# A minibinder against a Dasania marina glutamine amidotransferase

A proline, its rigid ring set in a surface loop, marks this site on the glutamine amidotransferase of Dasania marina. Beside it lie strands bearing leucine, valine and alanine. The starting design, a 70-residue minibinder, faced this surface with its third and fourth helices.

Target sequence, possibly a single domain of the protein: MKPILIIRTGSSYDDLPALCARRGDEVQWFCDAMGCTVEQVVTAKVYQGESLPAVDSVRAVIVTGSVDMVSAQLPWSEASAQWLAQAVAENVPVLGVCFGHQLLAHALGGVVAANPNGAEYGTVTVQQNNNACDDVLLSQLPQQLQMQAAHAESVLALPVGAICLAANAHDANHIFRHGQHAWGVQFHPEYDVEIMQDIYDEEGEHLQEVGLDVAKLRATTEDSSHGQQLLKAFYDYVSQ

Starting binder sequence: QELFRYFLENAESPEELAEKLRRRFPDSNEFQIEFLVKIYEQLLQARDDPDAFEEQLKIFAAILEHLEEQ

Backbone model:
Amino acid sequence: MKPILIIRTGSSYDDLPALCARRGDEVQWFCDAMGCTVEQVVTAKVYQGESLPAVDSVRAVIVTGSVDMVSAQLPWSEASAQWLAQAVAENVPVLGVCFGHQLLAHALGGVVAANPNGAEYGTVTVQQNNNACDDVLLSQLPQQLQMQAAHAESVLALPVGAICLAANAHDANHIFRHGQHAWGVQFHPEYDVEIMQDIYDEEGEHLQEVGLDVAKLRATTEDSSHGQQLLKAFYDYVSQ
Amino acid sequence: QELFRYFLENAESPEELAEKLRRRFPDSNEFQIEFLVKIYEQLLQARDDPDAFEEQLKIFAAILEHLEEQ
Repeated sequence: MKPILIIRTGSSYDDLPALCARRGDEVQWFCDAMGCTVEQVVTAKVYQGESLPAVDSVRAVIVTGSVDMVSAQLPWSEASAQWLAQAVAENVPVLGVCFGHQLLAHALGGVVAANPNGAEYGTVTVQQNNNACDDVLLSQLPQQLQMQAAHAESVLALPVGAICLAANAHDANHIFRHGQHAWGVQFHPEYDVEIMQDIYDEEGEHLQEVGLDVAKLRATTEDSSHGQQLLKAFYDYVSQ
Repeated sequence: QELFRYFLENAESPEELAEKLRRRFPDSNEFQIEFLVKIYEQLLQARDDPDAFEEQLKIFAAILEHLEEQ
């Protein structure tokens, strides 16, 4: 069976080194949530100039988050967007996460920029809409989702051919799908409370400077199984 | 014609803009309308900063263009 590709757009070791020394990096976090081993996936560190494999050599793609911005249109980001557009055109399943959600929308012609409501951090509620009721992933999940969020940019307008599957008051396009198998999720389904608290430890001063109440975020961030359920559903779908 | 120019020239408040947007794009969800209204408010706040104003205007216009194409 062809491997799942994880397109790496950054490194949690750079941002959260002590946590990663205990728990591995984001590749380990995705694999744990999917219920597979890191030896069952292939990775490409596109942010460091590694080449992407042929689209027909992988069975599915996950695109990870980044501290970089999609709107900056860095050369590796734009090259990855072109690859993603090809993967979608060839019906390869895609799950874009946070930066990857935005990059996927951008690759398909959507609009990505700073969220006009500001940054969204913490455990947030995301509400599925009527379009999600027949979706192969979201129909397996509760209609009201609890997810971990950490982002400043958003998909402000979906590309042609995409439908919104879930939103909240902060982000109108929290989950979208293009076609049958290309999903973007703005939240981090691979995060848990330990990861979020470590982010507050490392970024708390910056988050305060941009107007977030970090003490409240620490107090109200709580675990949910919904991110893990989403990643498991994706893994099962692409492993059939 | 630039669709953004119509909305900017014919709305005198965020509330009026929201009403005009709902009428023009009845199939858009309310969160998307709220995004556009918020960007309009940011345009008003940036009117004395030409670079910030131009950036917000490009975003506003791009969103409207994508809504028109859908």

All structures and outcomes here were computed, with effects judged at the predicted interface, and none was measured. Substitutions were always in the binder, and each design was built from the best design so far and compared with it.

## Ile59Phe

Ile59, on helix 4, rested against the target's Ala113. The predicted verdict on Ile59Phe was neutral, and it was not kept. The ring also reached the target's Val111 and Leu156, so there seemed to be room for it but little to gain.

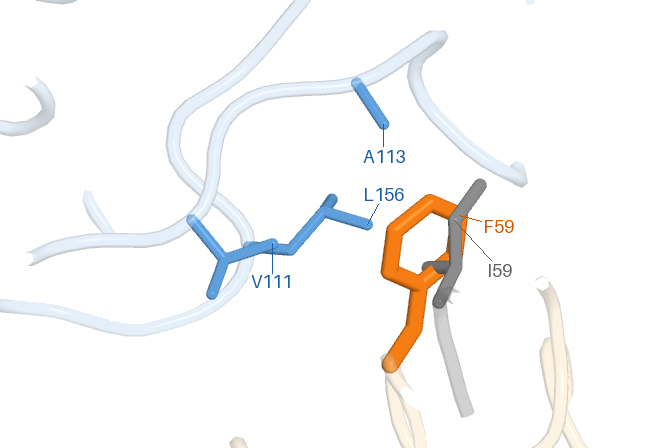
Ile59Phe with the old side chain in gray, the new one in orange, and target residues Val111, Ala113 and Leu156 in blue. In every panel, a dashed line is a polar contact in that particular model; the text counts only contacts that most of the models share.

## Gln70Trp

Gln70, the binder's last residue, hydrogen-bonded to the backbone of the target's Leu158. For predicted binding, Gln70Trp was harmful, and glutamine stayed. Tryptophan lay against the target's Val160 and Ala162 without that bond, and binder Phe35 lost touch with Asn115. The new packing probably did not repay the lost polar contact.

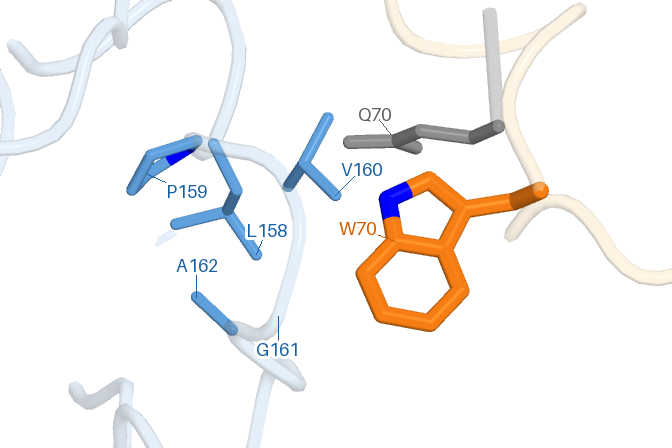
Gln70Trp beside target residues Leu158, Val160 and Ala162.

## Phe35Trp

Phe35, on helix 3, sat among the target's Asn115, Pro116, Leu156, Asp171 and Ala172. Incorporating Phe35Trp left the expected affinity about the same, and it was set aside. Tryptophan traded Asn115 for Ser154 and kept the other partners, suggesting that phenylalanine already covered the useful surface.

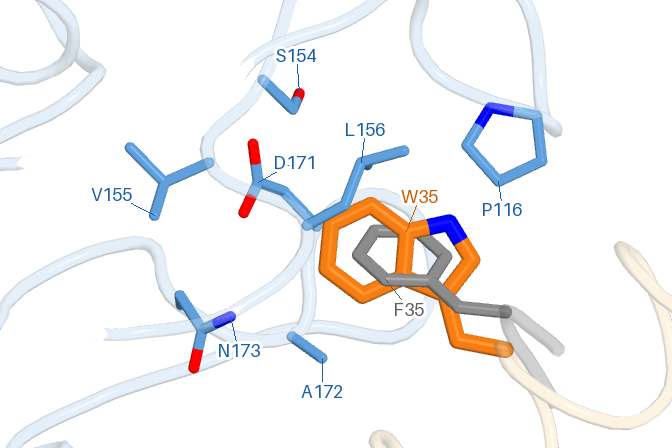
Phe35Trp with target residues Pro116, Ser154, Leu156 and Ala172.

## Phe35Ala, Ile59Ser, Ala62Gly and Gln70Asn

On the target, Phe35 covered Pro116 and Leu156, Ile59 met Ala113, Ala62 grazed Val111, and Gln70 bonded to Leu158. With all four shortened, modelled binding weakened greatly, and the design was dropped. No reliable bound structure emerged. Lost nonpolar surface and a helix-loosening glycine were plausible causes, but their effects could not be separated.

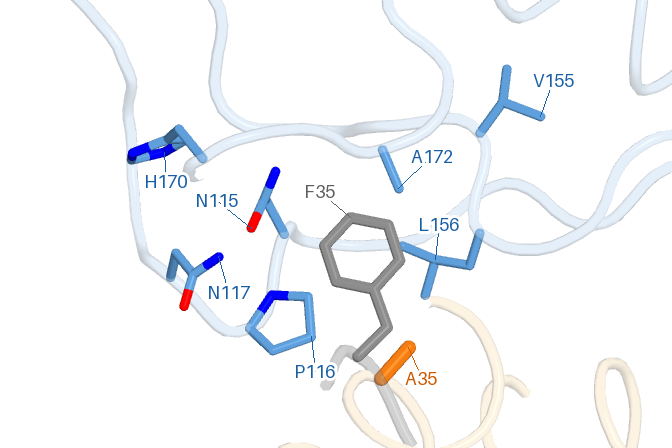
Phe35Ala with target residues Pro116, Leu156 and Ala172.

## Phe35His, Lys38Trp, Gln42Ile and Ala62Tyr

Phe35, Lys38 and Gln42 surrounded the target's Pro116, with Gln42 also bonding to its backbone, while Ala62 lay near Val111. This variant's predicted engagement with the target faded sharply, and it was discarded. Its placement was uncertain. Isoleucine cannot make a side-chain hydrogen bond and the added rings may have crowded the interface, though no single substitution could be blamed.

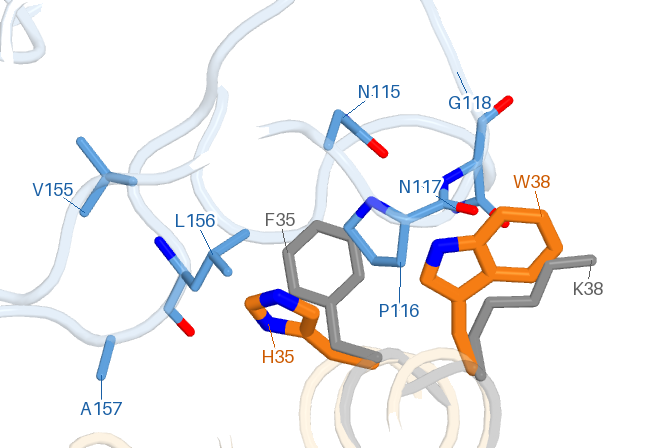
Phe35His and Lys38Trp, laid onto the earlier design's pose, near target residues Pro116, Asn117 and Leu156.

## His66Val

His66, on helix 4, hydrogen-bonded to the backbone of the target's Gly109 and leaned on Val111. His66Val shifted predicted binding strongly for the better and was carried forward. Valine gave up the bond and packed against the target's Ala157. Binder residues Ala62 and Ile63 now pressed on Val111, although Phe35 lost Asn115. An aliphatic side chain probably let the helix settle more snugly on these nonpolar strands than the polar ring had.

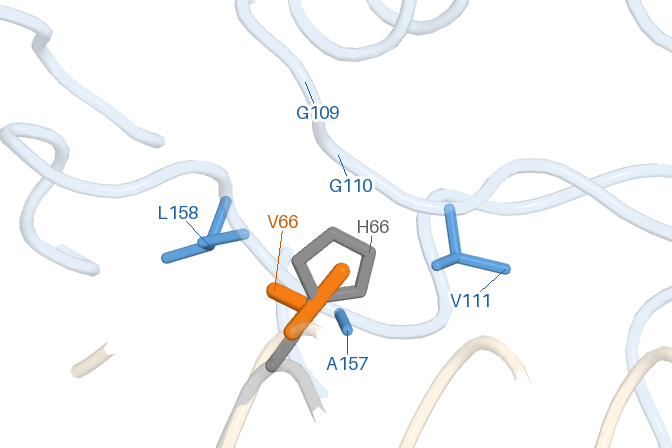
His66Val with target residues Gly109, Val111 and Ala157.

## Ile63Val

Ile63 lay on the target's Val111, Leu156 and Ala157. The computed verdict on Ile63Val was no real change, so isoleucine remained. Valine kept those partners, and binder Phe35 regained Asn115. Isoleucine's extra carbon appeared dispensable.

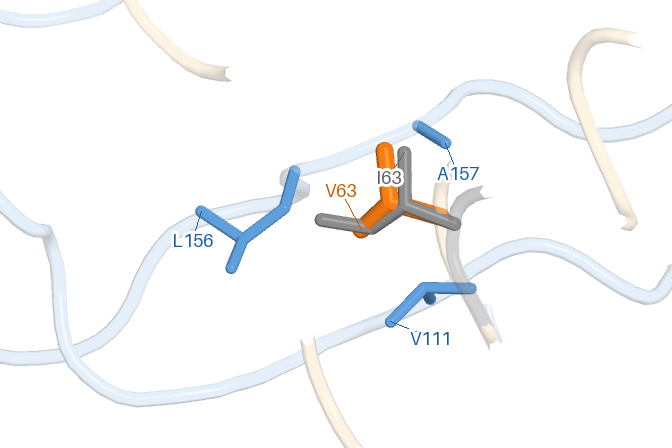
Ile63Val against target residues Val111, Leu156 and Ala157.

## Phe31Trp, Ala62Leu, Ile63Glu and Glu69Phe

Phe31 covered the target's Ala167, Asn168 and Ala172, Ala62 and Ile63 shared Val111, and Glu69 brushed Val160. For predicted binding, the combination was very harmful and was rejected. It could not be positioned on the target with confidence. Burying a glutamate against Val111 and Leu156 would be costly, but the other substitutions may also have contributed.

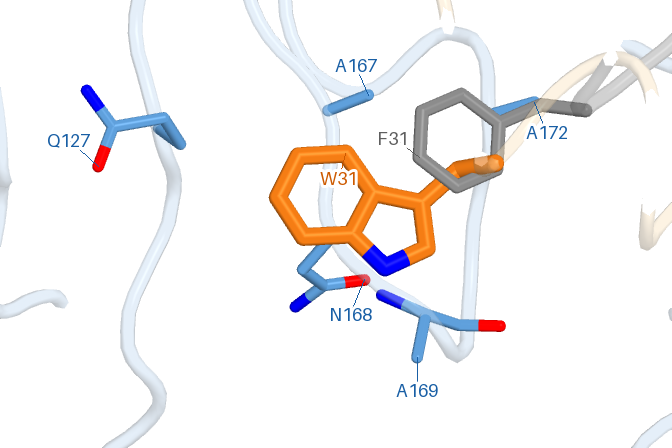
Phe31Trp near target residues Ala167, Asn168 and Ala172.

## Phe35Met

Phe35 touched the target's Pro116, Leu156, Asp171 and Ala172. Incorporating Phe35Met scarcely altered the expected affinity, and phenylalanine stayed. Methionine kept all but Asp171, while binder Gln32 gained a hydrogen bond to Asn173. A flexible nonpolar chain could apparently stand in for the ring.

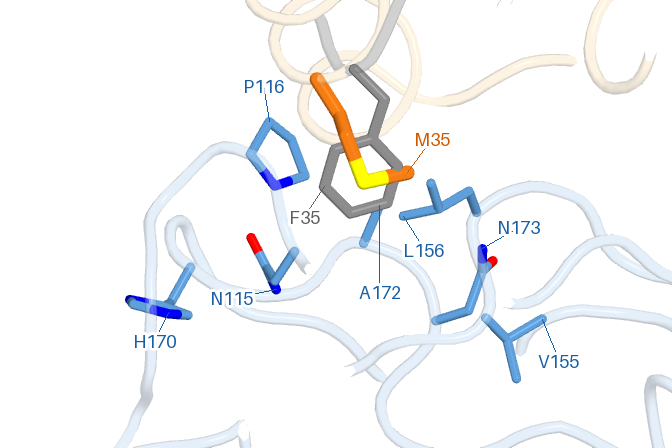
Phe35Met with target residues Pro116, Leu156, Ala172 and Asn173.

## Lys20Leu, Phe35Met, Ala62Arg and Ile63Val

Lys20, on helix 2, had no lasting target contact. Phe35 lay between the target's Pro116 and Leu156, and Ala62 and Ile63 met Val111. When these substitutions were applied, modelled binding strengthened, and all four were carried forward.

Leu20 stayed off the interface, Met35 shed Asp171, and Arg62 packed on Val111. Val63 lost Ala157, which binder Leu67 picked up. Phe35Met and Ile63Val had each been neutral alone, so the gain may have come from Arg62, Leu20 or the combination.

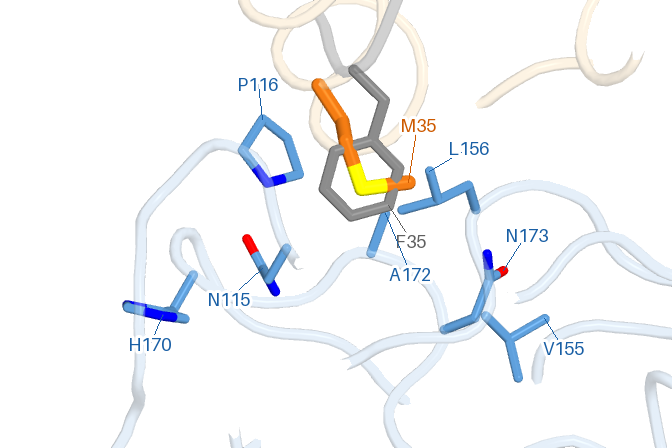
Phe35Met, one of this design's substitutions, with target residues Pro116, Leu156 and Ala172.

## Leu36Thr

Leu36, on helix 3, made no persistent contact with the target. The Leu36Thr variant's predicted engagement intensified, and it became the best design so far. Threonine did not contact the target either, but other binder residues shifted. Ile39 reached the target's Leu156 and Val63 regained Ala157, while Leu67 lost Ala157 and Gln42 lost its bond to Pro116. The effect was presumably indirect, perhaps a change in how the helices sat together.

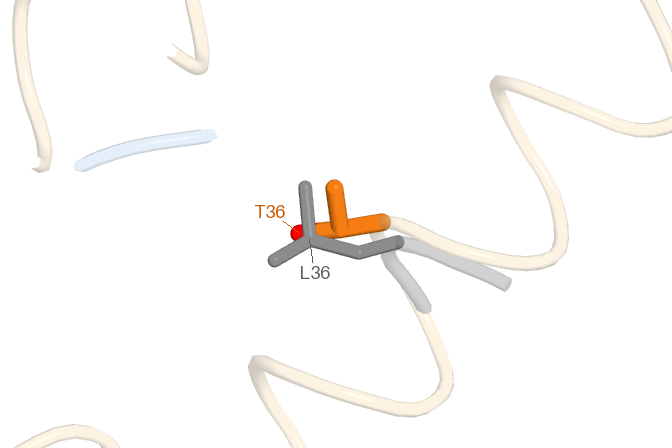
Leu36Thr, with no target residue close enough to be drawn.

## Gln32Asn

Gln32, on helix 3, hydrogen-bonded to the backbone of the target's Leu156. Placed in the best design so far, Gln32Asn shifted predicted binding unfavorably and was not kept. Asparagine only skimmed Leu156, Ala172 and Asn173, and binder Val63 lost Ala157. The same amide on a chain one carbon shorter probably could not reach the backbone.

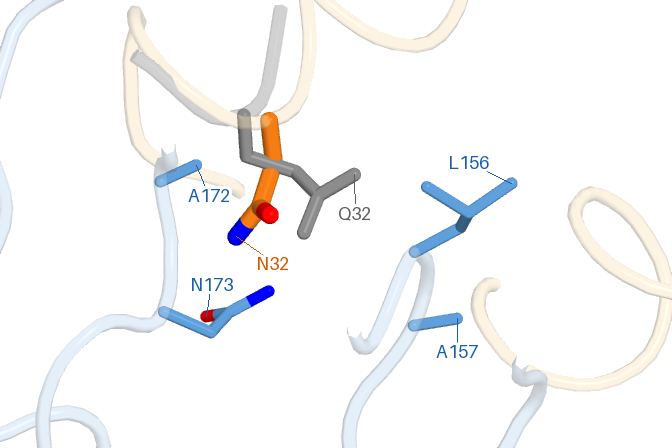
Gln32Asn near target residues Leu156, Ala172 and Asn173.

## Phe31Gln

Phe31 spread over the target's Ala167, Asn168, Ala169 and Ala172. The predicted verdict on Phe31Gln was a draw, and phenylalanine remained. Glutamine held only Ala167 and Ala172, while binder Gln42 recovered its bond to Pro116. This patch did not seem to require an aromatic ring.

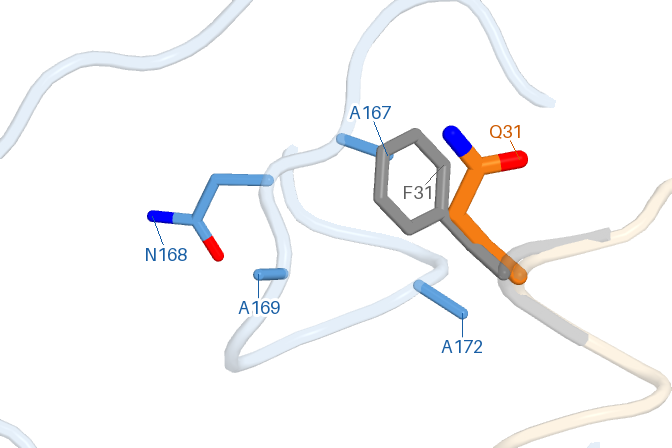
Phe31Gln with target residues Ala167, Asn168, Ala169 and Ala172.

## Phe31Glu, Gln32Leu, Ile59Phe and Arg62Leu

On the target, Phe31 covered the Ala167 patch, Gln32 bonded to Leu156 and Ile59 met Ala113. Arg62 lay along Val111 and by now also bonded to the Gly109 backbone. For modelled binding, this set was severely damaging and was dropped. It gave no dependable complex. Ile59Phe had been tolerated alone, so suspicion fell on the new charge and on the leucines, which could not supply those hydrogen bonds.

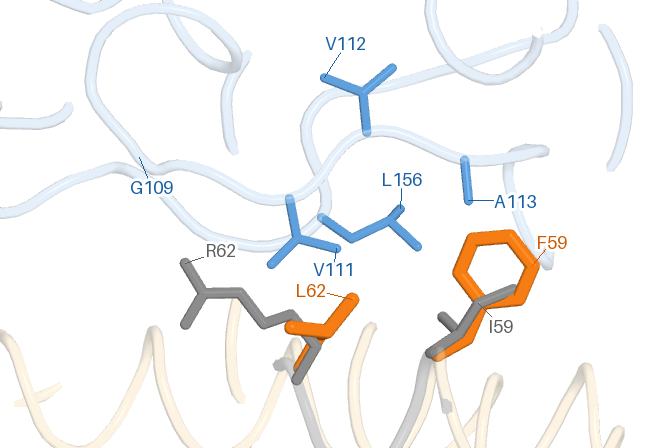
Ile59Phe and Arg62Leu, laid onto the earlier design's pose, near target residues Gly109, Val111 and Ala113.

## Glu12Asp

Glu12 sat in a binder loop with no regular target contact. Incorporating Glu12Asp left the expected affinity essentially unchanged, and it was not adopted. Aspartate kept the charge and likewise stayed clear of the target.

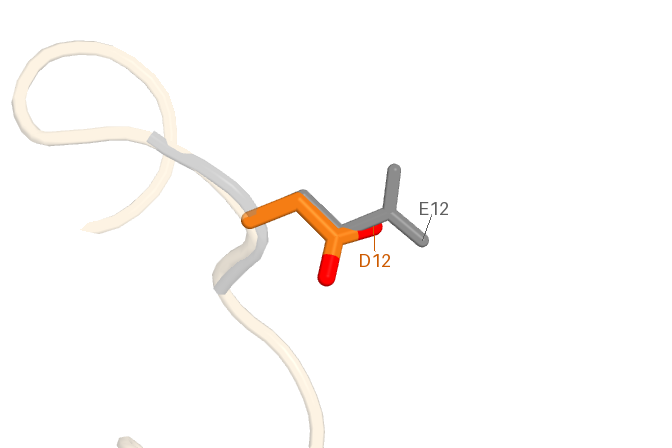
Glu12Asp, with no target residue near enough to show.

## Leu67Asn

Leu67, late in helix 4, no longer touched the target consistently. When Leu67Asn was applied, predicted binding persisted at about the same level, and leucine stayed. Asparagine just brushed the target's Ala157, so the position was probably peripheral.

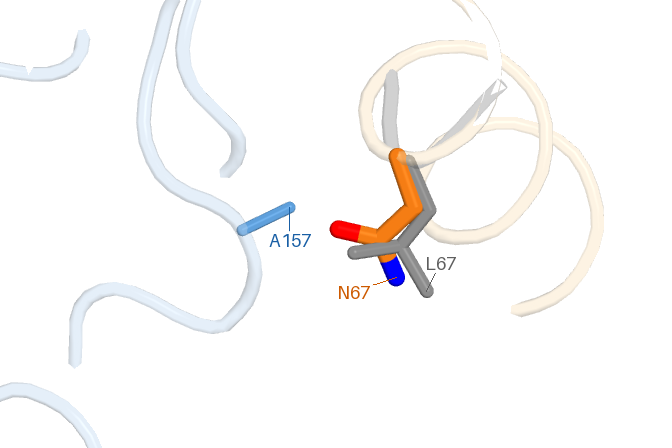
Leu67Asn beside target residue Ala157.

## Phe31Ile, Gln32Ala, Met35Lys and Ile59Leu

Phe31 lay on the target's Ala167 patch, Gln32 bonded to Leu156, Met35 packed among Pro116, Leu156 and Ala172, and Ile59 touched Ala113. This variant's modelled engagement fell steeply, and it was discarded. No convincing binding mode was found. Removing the Gln32 amide and putting a charge among nonpolar residues were likely liabilities, though neither substitution was tested alone.

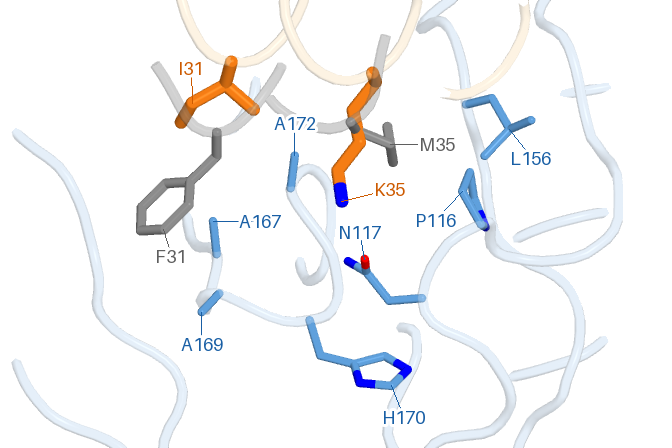
Met35Lys and Phe31Ile near target residues Pro116, Leu156, Ala167 and Ala172.

## Phe31Leu, Arg62Gln, Val66Leu and Glu69Arg

On the target, Phe31 covered Ala167 and its neighbors, Arg62 engaged Gly109 and Val111, Val66 packed on Val111 and Ala157, and Glu69 grazed Val160. Together the substitutions left predicted binding about where it was and were not kept. Leu31 retained Asn168 and Ala172, while Gln62 lost the Gly109 bond and only brushed Val111. Leu66 added Gly110, and Arg69 settled on Val160. Small gains and losses may have cancelled.

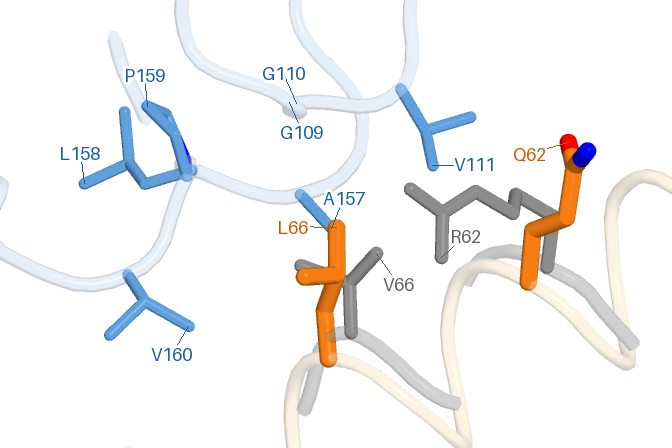
Val66Leu and Arg62Gln with target residues Gly109, Gly110, Val111 and Ala157.

## What the target wanted from a binder

The best design overall carried Lys20Leu, Phe35Met, Leu36Thr, Ala62Arg, Ile63Val and His66Val. It was predicted to bind far better than the starting design, with a confidently modelled interface.

Final binder sequence: QELFRYFLENAESPEELAELLRRRFPDSNEFQIEMTVKIYEQLLQARDDPDAFEEQLKIFARVLEVLEEQ

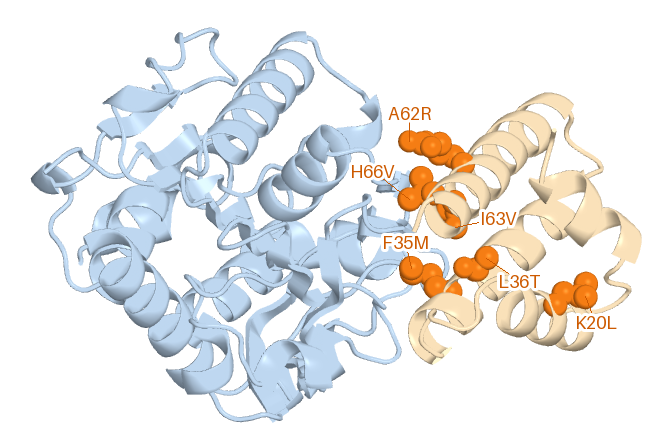
The final complex, with the target in pale blue, the binder in pale orange and side chains that differ from the start as orange spheres.

The predictions favored nonpolar cover for the target's Val111, Leu156, Ala157 and Pro116. On binder helix 4, that meant valine or isoleucine at 63 and an aliphatic residue at 66, where valine gave the largest gain. On helix 3, position 35 accepted phenylalanine, tryptophan or methionine, while Lys38, Ile39 and Gln42 flanked the proline. Positions 31 and 59 allowed some latitude, and threonine at 36 helped without contacting the target.

Among polar contacts, the predictions favored glutamine at binder positions 32 and 70, bonding to the backbones of the target's Leu156 and Leu158. The final design's bonds from Arg62 to Gly109 and Lys38 to Asn117 were of unproven individual value. The predictions argued against shortening Gln32, putting tryptophan at 70 or keeping histidine at 66. Less certainly, since these came only in combinations, they also disfavored charge at 35 or 63 and trimming several interface side chains at once.